The target is RuvA, a bacterial Holliday junction branch migration protein, in this possibly partial sequence: ANIRSRKVGKFMYEYLKGLVTAVSPYYVVLEVQGVGYQLQVANPYRYTESTTDIVQIYVYQAVRDTDITLFGFYDLDEKQIFQKLISVSGIG

The binder is a nanobody that starts as: QVQLQESGGGLVQPGGSLTLSCAASGYNYLFNVLGWFRQAPGKENEGVAAIRLVNGRTTYADSVKGRFTISRDNAKDTVYLRMNSLKPEDTAIYYCASGPFLDLDEDDYFYWGQGTQVTVSS

In silico complex, binder last:
């Protein structure tokens, strides 16, 4: 059969909680205990850089031969919409 | 909703060159991979080249490697496909597509342009 295997998501992170230290057109950087995580997000401008405000960003980690990407989501609803959109079409 | 507009298609002689453009718009930076796919008459859609806008990483189909170059505009959500050494078998409708993953699998692309015709004939 010509079935494309579903993409393998690795669930190392459910969410990250920390300080937003950078906001850019495609991503934000969330610093968690001294580590800056680049999270690609749908709307980076909903986040504000802060040295004091802790935010929680929900994560989907994607690993491909070409690159590794951490996708960030404002809430679980946004993450679920993304996961539904990218779900593998079933050939069951 | 992401919207994609292709331009630059046309008629060119074998050995010639052509550059296609794809402009992306809309609210969703997650779909920051832009890819080119093509469909020749009677053939399946095939991936040609793709680029991730945030970091410039690329991937190419073996059939075009060394002849085609995908690039991005640093200031814009626009990509270009520079096609050199064109052959009659490159004749196809070329589609721009957008998705979150850098690959040439059409199932990973969720927003599609209308297509632009490229015809290579003597």
């Amino acid at each position: 059969a010509n079935i494309r295997s579903r993409k393998v998501g690795k669930f190392m992170y459910e969410y990250l909680k920390g300080l937003v230290t950078a906001v850019s057109p495609y991503y934000v950087v969330l610093e968690v205990q001294g580590v800056g995580y680049q999270l690609q997000v749908a709307n980076p401008y909903r986040y504000t850089e802060s040295t004091t405000d802790i935010v929680q960003i929900y994560v989907y980690q994607a690993v491909r031969d070409t690159d590794i990407t951490l996708f960030g989501f404002y809430d679980l609803d946004e993450k679920q919409i993304f996961q539904k959109l990218i779900s593998v079409s079933g050939i069951g | 909703q992401v919207q994609l507009q292709e331009s630059g298609g046309g008629l060119v002689q074998p050995g010639g060159s052509l550059t296609l453009s794809c402009a992306a718009s809309g609210y969703n930076y997650l779909f920051n991979v832009l890819g080119w796919f093509r469909q020749a008459p009677g053939k399946e859609n095939e991936g040609v080249a793709a680029i991730r806008l945030v970091n410039g990483r690329t991937t190419y189909a073996d059939s075009v490697k060394g002849r085609f170059t995908i690039s991005r505009d640093n200031a814009k959500d626009t990509v270009y496909l520079r096609m050199n050494s064109l052959k009659p078998e490159d004749t196809a409708i070329y589609y721009c597509a957008s998705g979150p993953f850098l690959d040439l699998d059409e199932d990973d692309y969720f927003y599609w342009g209308q297509g632009t015709q490229v015809t290579v004939s003597s």

Residues are numbered sequentially along each chain, not by an antibody scheme. All structures and binding effects here are computed, not measured.

The site combines a hydrophobic patch, formed by target strand residues F71 and F73 and helix residues F82, L85 and I86, with a polar stretch at R64, T66 and D67. The binder's CDR1 and CDR3 loops share the patch, CDR2 and CDR3 meet the polar stretch, and CDR1 and CDR2 lie against target Y26. Each round modifies the working design, the best binder so far.

In round 1, introducing L to D at position 102 decreases predicted affinity. This CDR3 leucine rests against target T66 and D67, and its backbone hydrogen-bonds to T66. Aspartate only grazes T66, and although binder R57 gains a salt bridge to target D67, binder F101 leaves target I86. Replacing a snug side chain with a negative charge near an acidic residue probably explains the loss.

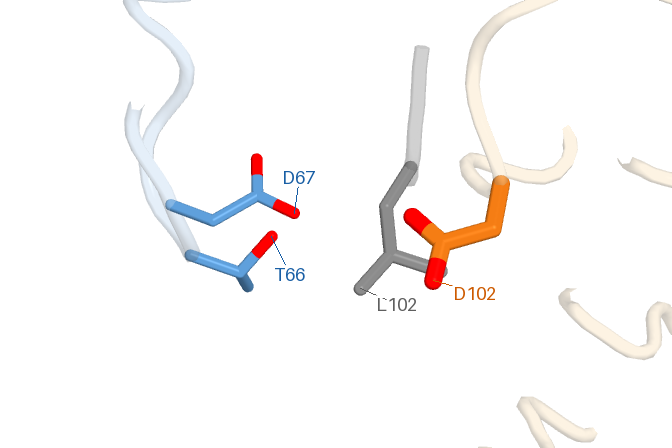
L to D at position 102 beside target T66 and D67, with the old side chain gray, the new one orange and target residues blue. The close-ups each come from a single predicted structure, whose polar contacts are dashed; the text counts only contacts that most of the models share.

Here's what N to S at position 28 does in round 2: it lowers predicted affinity. The CDR1 asparagine makes only faint contact with target A42, and serine has no lasting contact. So small a difference at the interface does not explain the result.

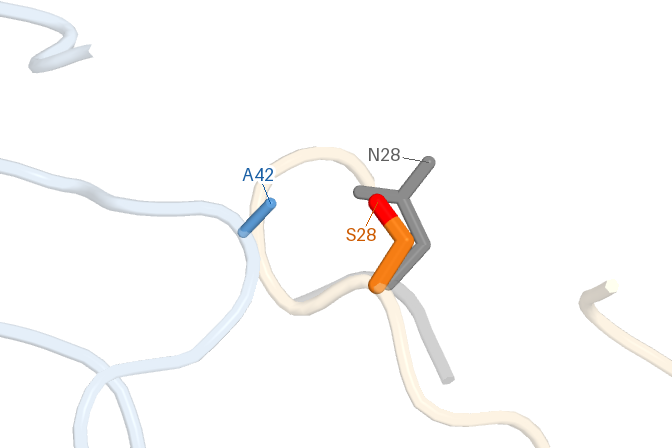
N to S at position 28, with target A42.

Relative to the working design, round 3's D to A at position 103 makes the modelled interaction weaker. The CDR3 aspartate forms a salt bridge with target R64, which alanine cannot supply. That is the likely cost, though the variant cannot be placed reliably enough to inspect its contacts.

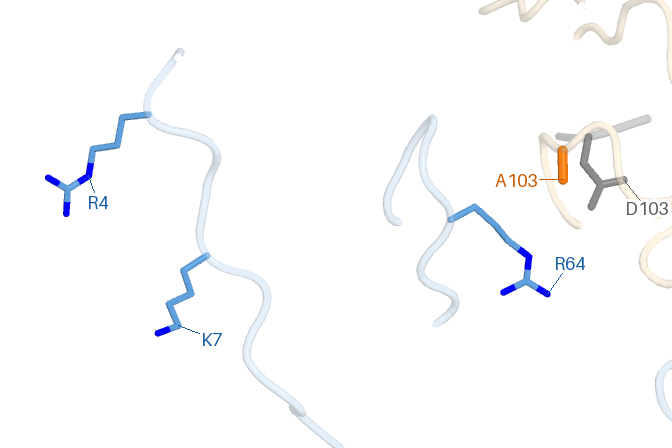
D to A at position 103, with target R4, K7 and R64.

In round 4, introducing R to H at position 57 and F to K at position 110 increases predicted affinity. In CDR2, both the old and new residues at 57 merely skim target D67. More changes in CDR3, where F110 lay against target I86 alone. K110 contacts target I86, V88 and I91, hydrogen-bonds to the backbones of I86 and V88, and pairs its own backbone with that of I91. Binder Y111 also settles against target I91.

Lysine plausibly suits this helix end and loop because its carbon chain can cover hydrophobic groups while its amine reaches exposed carbonyls. Neither substitution is tested alone, however, so the credit cannot be divided. Both enter the working design.

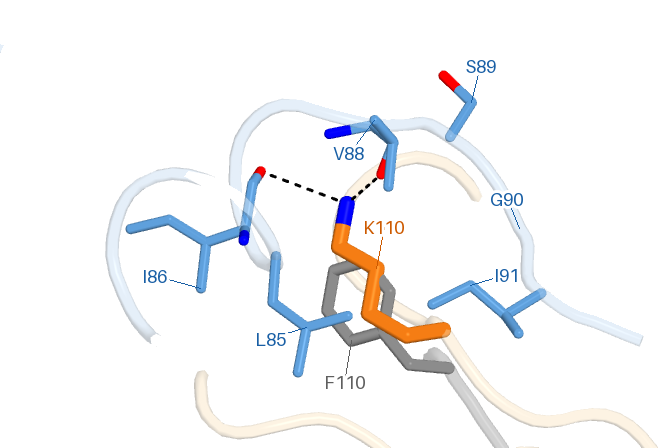
F to K at position 110, with target residues L85 through I91.

Here's what L to V at position 30 and P to I at position 100 do in round 5: they sharply lower predicted affinity. Binder L30 and P100 converge on target F71 and F82, with L30 also touching target V41 and A42. The variant has no dependable pose. Shortening one side chain while removing proline's backbone constraint may spoil their shared fit on the hydrophobic patch.

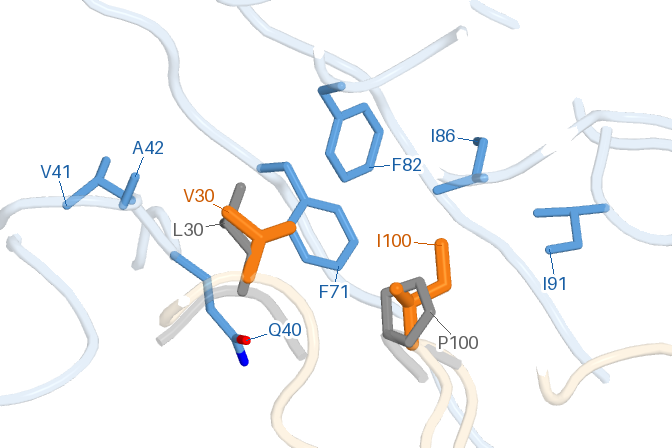
L to V at position 30 and P to I at position 100, with target residues including V41, A42, F71 and F82.

Relative to the working design, round 6's L to I at position 53 weakens the computed interaction. Either CDR2 side chain contacts target Y26, but with isoleucine, binder R52 loses a hydrogen bond to target Q40 and binder Y111 leaves target I91. Branching closer to the backbone may nudge the loop, even though size and hydrophobicity are conserved.

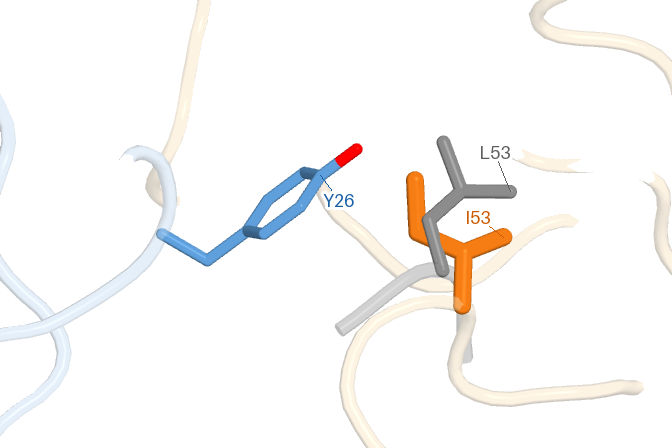
L to I at position 53, with target Y26.

In round 7, introducing R to S at position 52 increases predicted affinity. The CDR2 arginine hydrogen-bonds to target Q40 and T69 and forms a salt bridge with D67, whereas serine makes no persistent contact. Elsewhere, binder H57 now hydrogen-bonds to target D67, binder D103 nestles against target R64, and binder Y29 trades target Y26 and P44 for L85.

Removing the bulky arginine may let its neighbors fit better, so a residue with attractive contacts can still be worth replacing. S52 joins H57 and K110 in the working design.

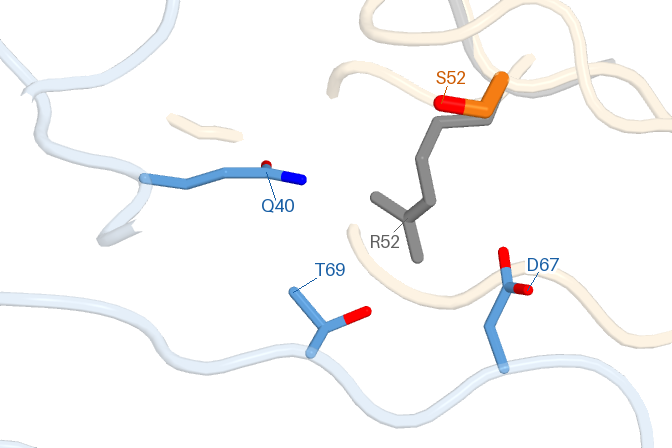
R to S at position 52, with target Q40, D67 and T69.

Here's what N to Y at position 55 does in round 8: it greatly lowers predicted affinity. The CDR2 asparagine only brushes target D67, while tyrosine reaches target Q38 with a hydrogen bond. CDR1 gains some contacts too, but binder Y29, H57 and F101 lose target L85, D67 and Y60, respectively. Accommodating the large ring seems to cost more than the new bond returns.

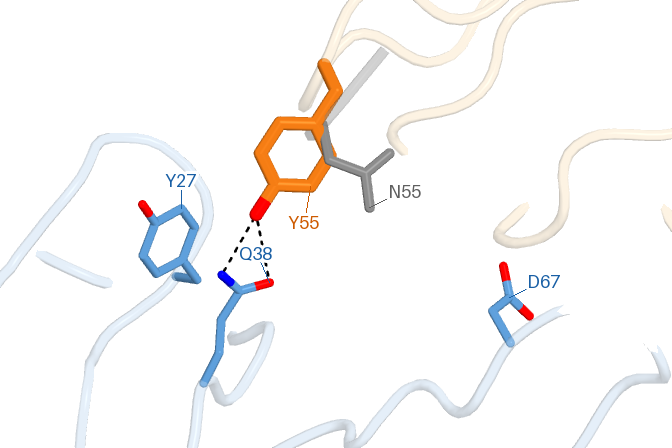
N to Y at position 55, with target Y27, Q38 and D67.

Relative to the working design, round 9's Y to F at position 111 makes the predicted interaction neither clearly stronger nor weaker. Both rings lie against target I91, suggesting that the hydroxyl contributes little at this CDR3 position. The working design keeps Y111.

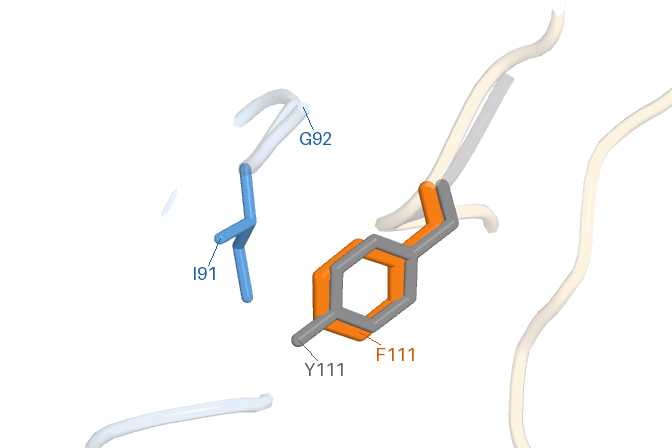
Y to F at position 111, with target I91 and G92.

In round 10, introducing N to G at position 55 and K to I at position 110 greatly decreases predicted affinity. Glycine gives up only a marginal contact with target D67. Isoleucine touches target L85 but loses lysine's hydrogen bonds to the target backbone. The binder shifts, and its Y29, L30 and N32 each lose contact with part of the site. The missing lysine is the more obvious suspect, although glycine's flexibility could also matter.

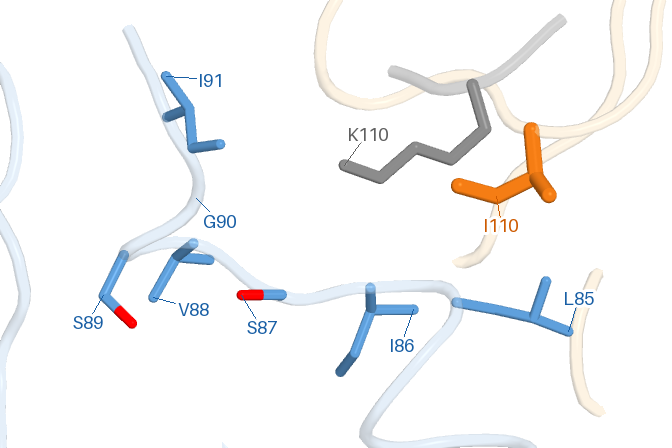
K to I at position 110, with target residues L85 through I91.

Here's what P to I at position 100 does alone in round 11: it lowers predicted affinity. Isoleucine retains target F71 and F82 and adds I86, but the pose moves. Despite new contacts along the target helix, binder F101 loses target Y60 and F71, and binder H57 loses its bond to target D67. Proline probably holds CDR3 in a shape that seats F101. The larger drop in round 5 hints that valine at 30 also hurts, though the working design has since changed.

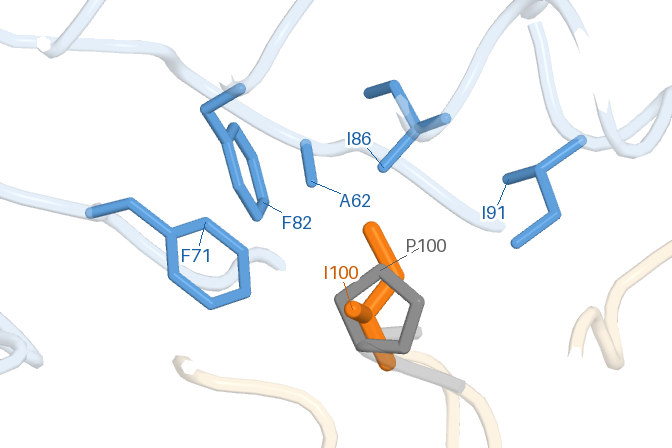
P to I at position 100, with target residues including F71, F82 and I86.

Relative to the working design, round 12's L to F at position 30 and H to K at position 57 make the modelled interaction weaker. Phenylalanine meets the same target residues as leucine (Q40, V41, A42, F71, F73 and F82), so its bulk finds no new partner. Lysine bonds to the backbone of target T66 in place of histidine's bond to D67. Crowding at 30 or the exchanged bond could be responsible.

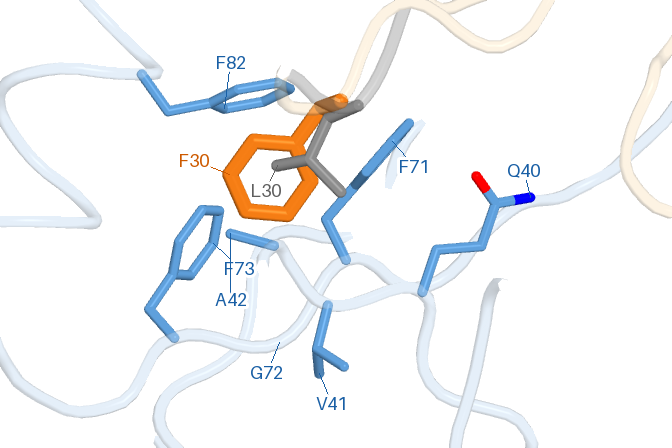
L to F at position 30, with target residues including Q40, F71, F73 and F82.

In round 13, introducing L to G at position 53 steeply decreases predicted affinity. Leucine covers target Y26, which glycine hardly reaches. Binder Y29 moves from target L85 toward Y26, A42 and P44, while binder H57 and F101 lose target D67 and Y60. Together with round 6, this suggests that the target's ring needs a hydrophobic partner of leucine's particular shape.

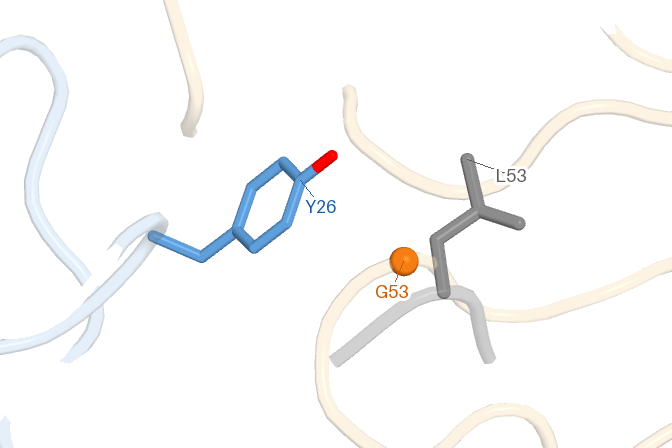
L to G at position 53, with target Y26.

Here's what F to P at position 101 does in round 14: it drastically lowers predicted affinity. The CDR3 phenylalanine spans target Y60, A62, R64, F71 and I86, bridging strands and helix. No trustworthy pose emerges for the variant, but proline is too small to cover that surface and may also distort the loop.

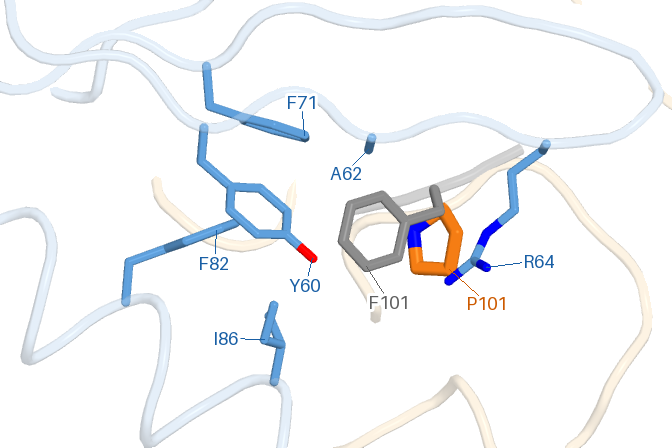
F to P at position 101, with target Y60, A62, R64, F71, F82 and I86.

Relative to the working design, round 15's Y to N at position 111 leaves the computed interaction about as strong. Asparagine gives up the contact with target I91, and binder D103 fits less closely against target R64. With phenylalanine also neutral here, the ring's contact appears dispensable. Y111 stays.

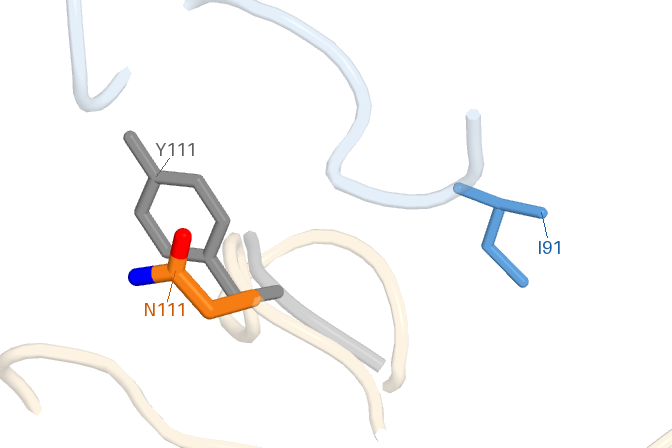
Y to N at position 111, with target I91.

In round 16, introducing F to A at position 101 and D to N at position 105 greatly decreases predicted affinity. Of phenylalanine's partners, alanine retains only target R64, and binder H57 loses its bond to target D67. Neither residue at 105 steadily touches the target. The lost ring is the likelier cause, consistent with round 14, though removing the charge at 105 may contribute.

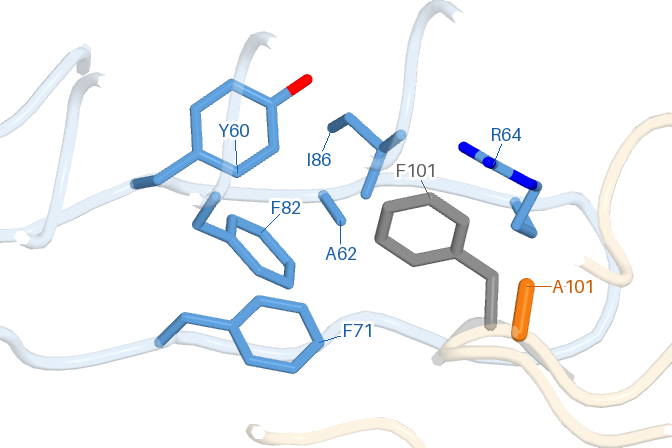
F to A at position 101, with target Y60, A62, R64, F71, F82 and I86.

Here's what Y to L at position 29 and N to S at position 32 do in round 17: they strongly lower predicted affinity. In CDR1, tyrosine contacts target A42, F82 and L85, whereas leucine lies against Y26, A42 and P44, with backbone hydrogen bonds to Q40 and A42. Serine keeps asparagine's bond to target Q40 but loses Y26. CDR3 also loses contacts with target Y60 and R64. Reduced coverage of the target's aromatic rings may be the problem, and either substitution could contribute.

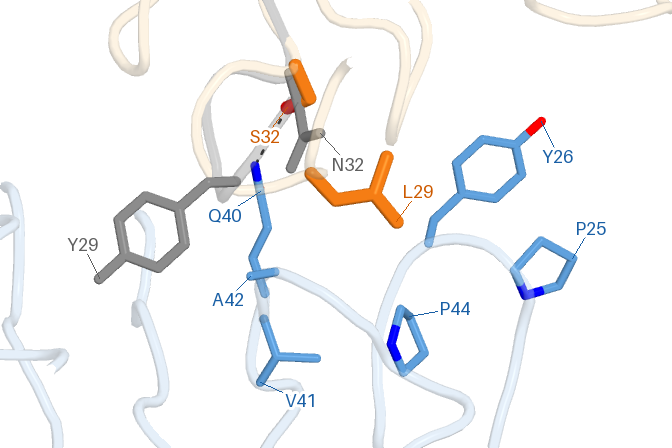
Y to L at position 29 and N to S at position 32, with the old binder laid onto the new pose near target Y26, Q40, A42 and P44.

Relative to the working design, round 18's H to R at position 57 and K to A at position 110 make the predicted interaction much weaker. Arginine only skims target T66 and D67, without histidine's hydrogen bond. Alanine scarcely reaches target S89 and loses lysine's bonds to the target backbone. Binder N32 and F101 shed contacts too. Both positions give up hydrogen bonds, so the loss cannot be assigned to one.

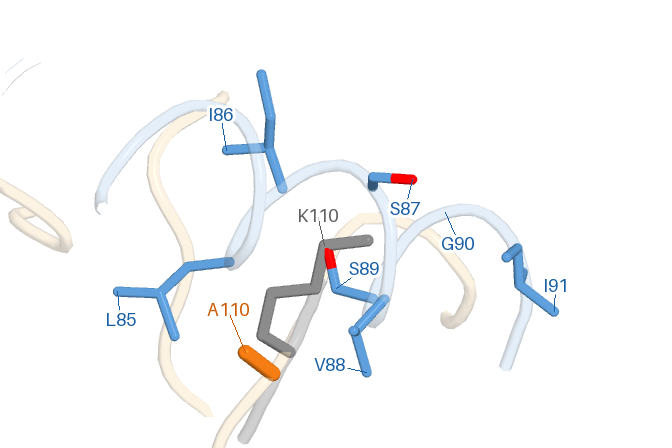
K to A at position 110, with target residues L85 through I91.

In round 19, introducing V to I at position 54 decreases predicted affinity. Both CDR2 side chains contact target Y26, Y27 and Q40. With isoleucine, however, binder N32 and H57 lose their bonds to target Q40 and D67, and binder L53 leaves target Y26. The extra carbon seems to displace neighbors in an already filled space.

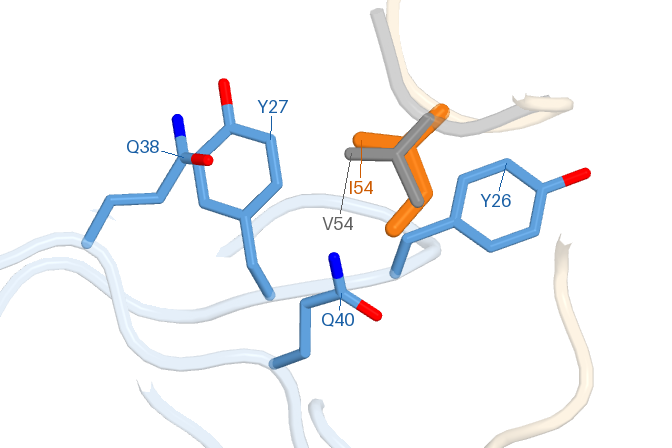
V to I at position 54, with target Y26, Y27, Q38 and Q40.

The best design overall is the one from round 7, carrying R to S at position 52, R to H at position 57 and F to K at position 110. It is predicted to bind far better than the starting nanobody, with moderate confidence in the modelled interface.

Its sequence is: QVQLQESGGGLVQPGGSLTLSCAASGYNYLFNVLGWFRQAPGKENEGVAAISLVNGHTTYADSVKGRFTISRDNAKDTVYLRMNSLKPEDTAIYYCASGPFLDLDEDDYKYWGQGTQVTVSS

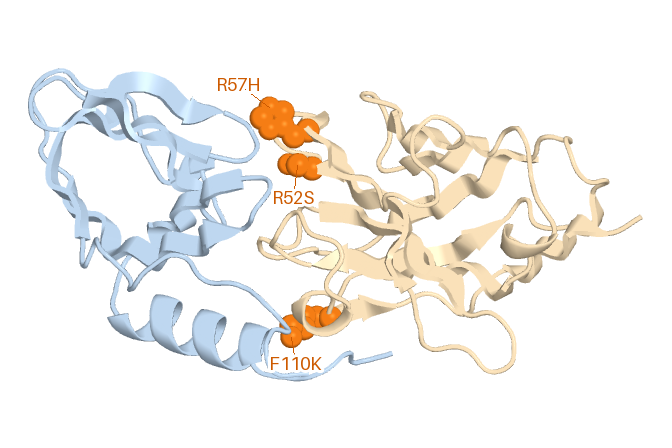
The whole final complex, with the target pale blue, the binder pale orange and side chains that differ from the start as orange spheres.

Against this target, the predictions favor a closely fitted hydrophobic center: leucine at binder position 30 and proline at 100 over target F71 and F82, with phenylalanine at 101 reaching from target Y60 to I86. Beside target Y26, they favor leucine at 53 and valine at 54. Binder Y29 and N32 also look worth keeping, though they are tested only together.

Around that center, they favor leucine at binder position 102 against target T66, aspartate at 103 facing target R64, and a small serine over arginine at 52. Histidine at 57 bonding to target D67 and lysine at 110 bonding to the target backbone at I86, V88 and I91 are supported by paired substitutions only. Position 111 tolerates both aromatic and small polar replacements.

The predictions argue against stripping the side chains at binder positions 53 and 101, adding bulk at 54 or 55, and placing an acid at 102. Even a conservative substitution, or one that adds a hydrogen bond, can lower expected affinity when contacts elsewhere give way.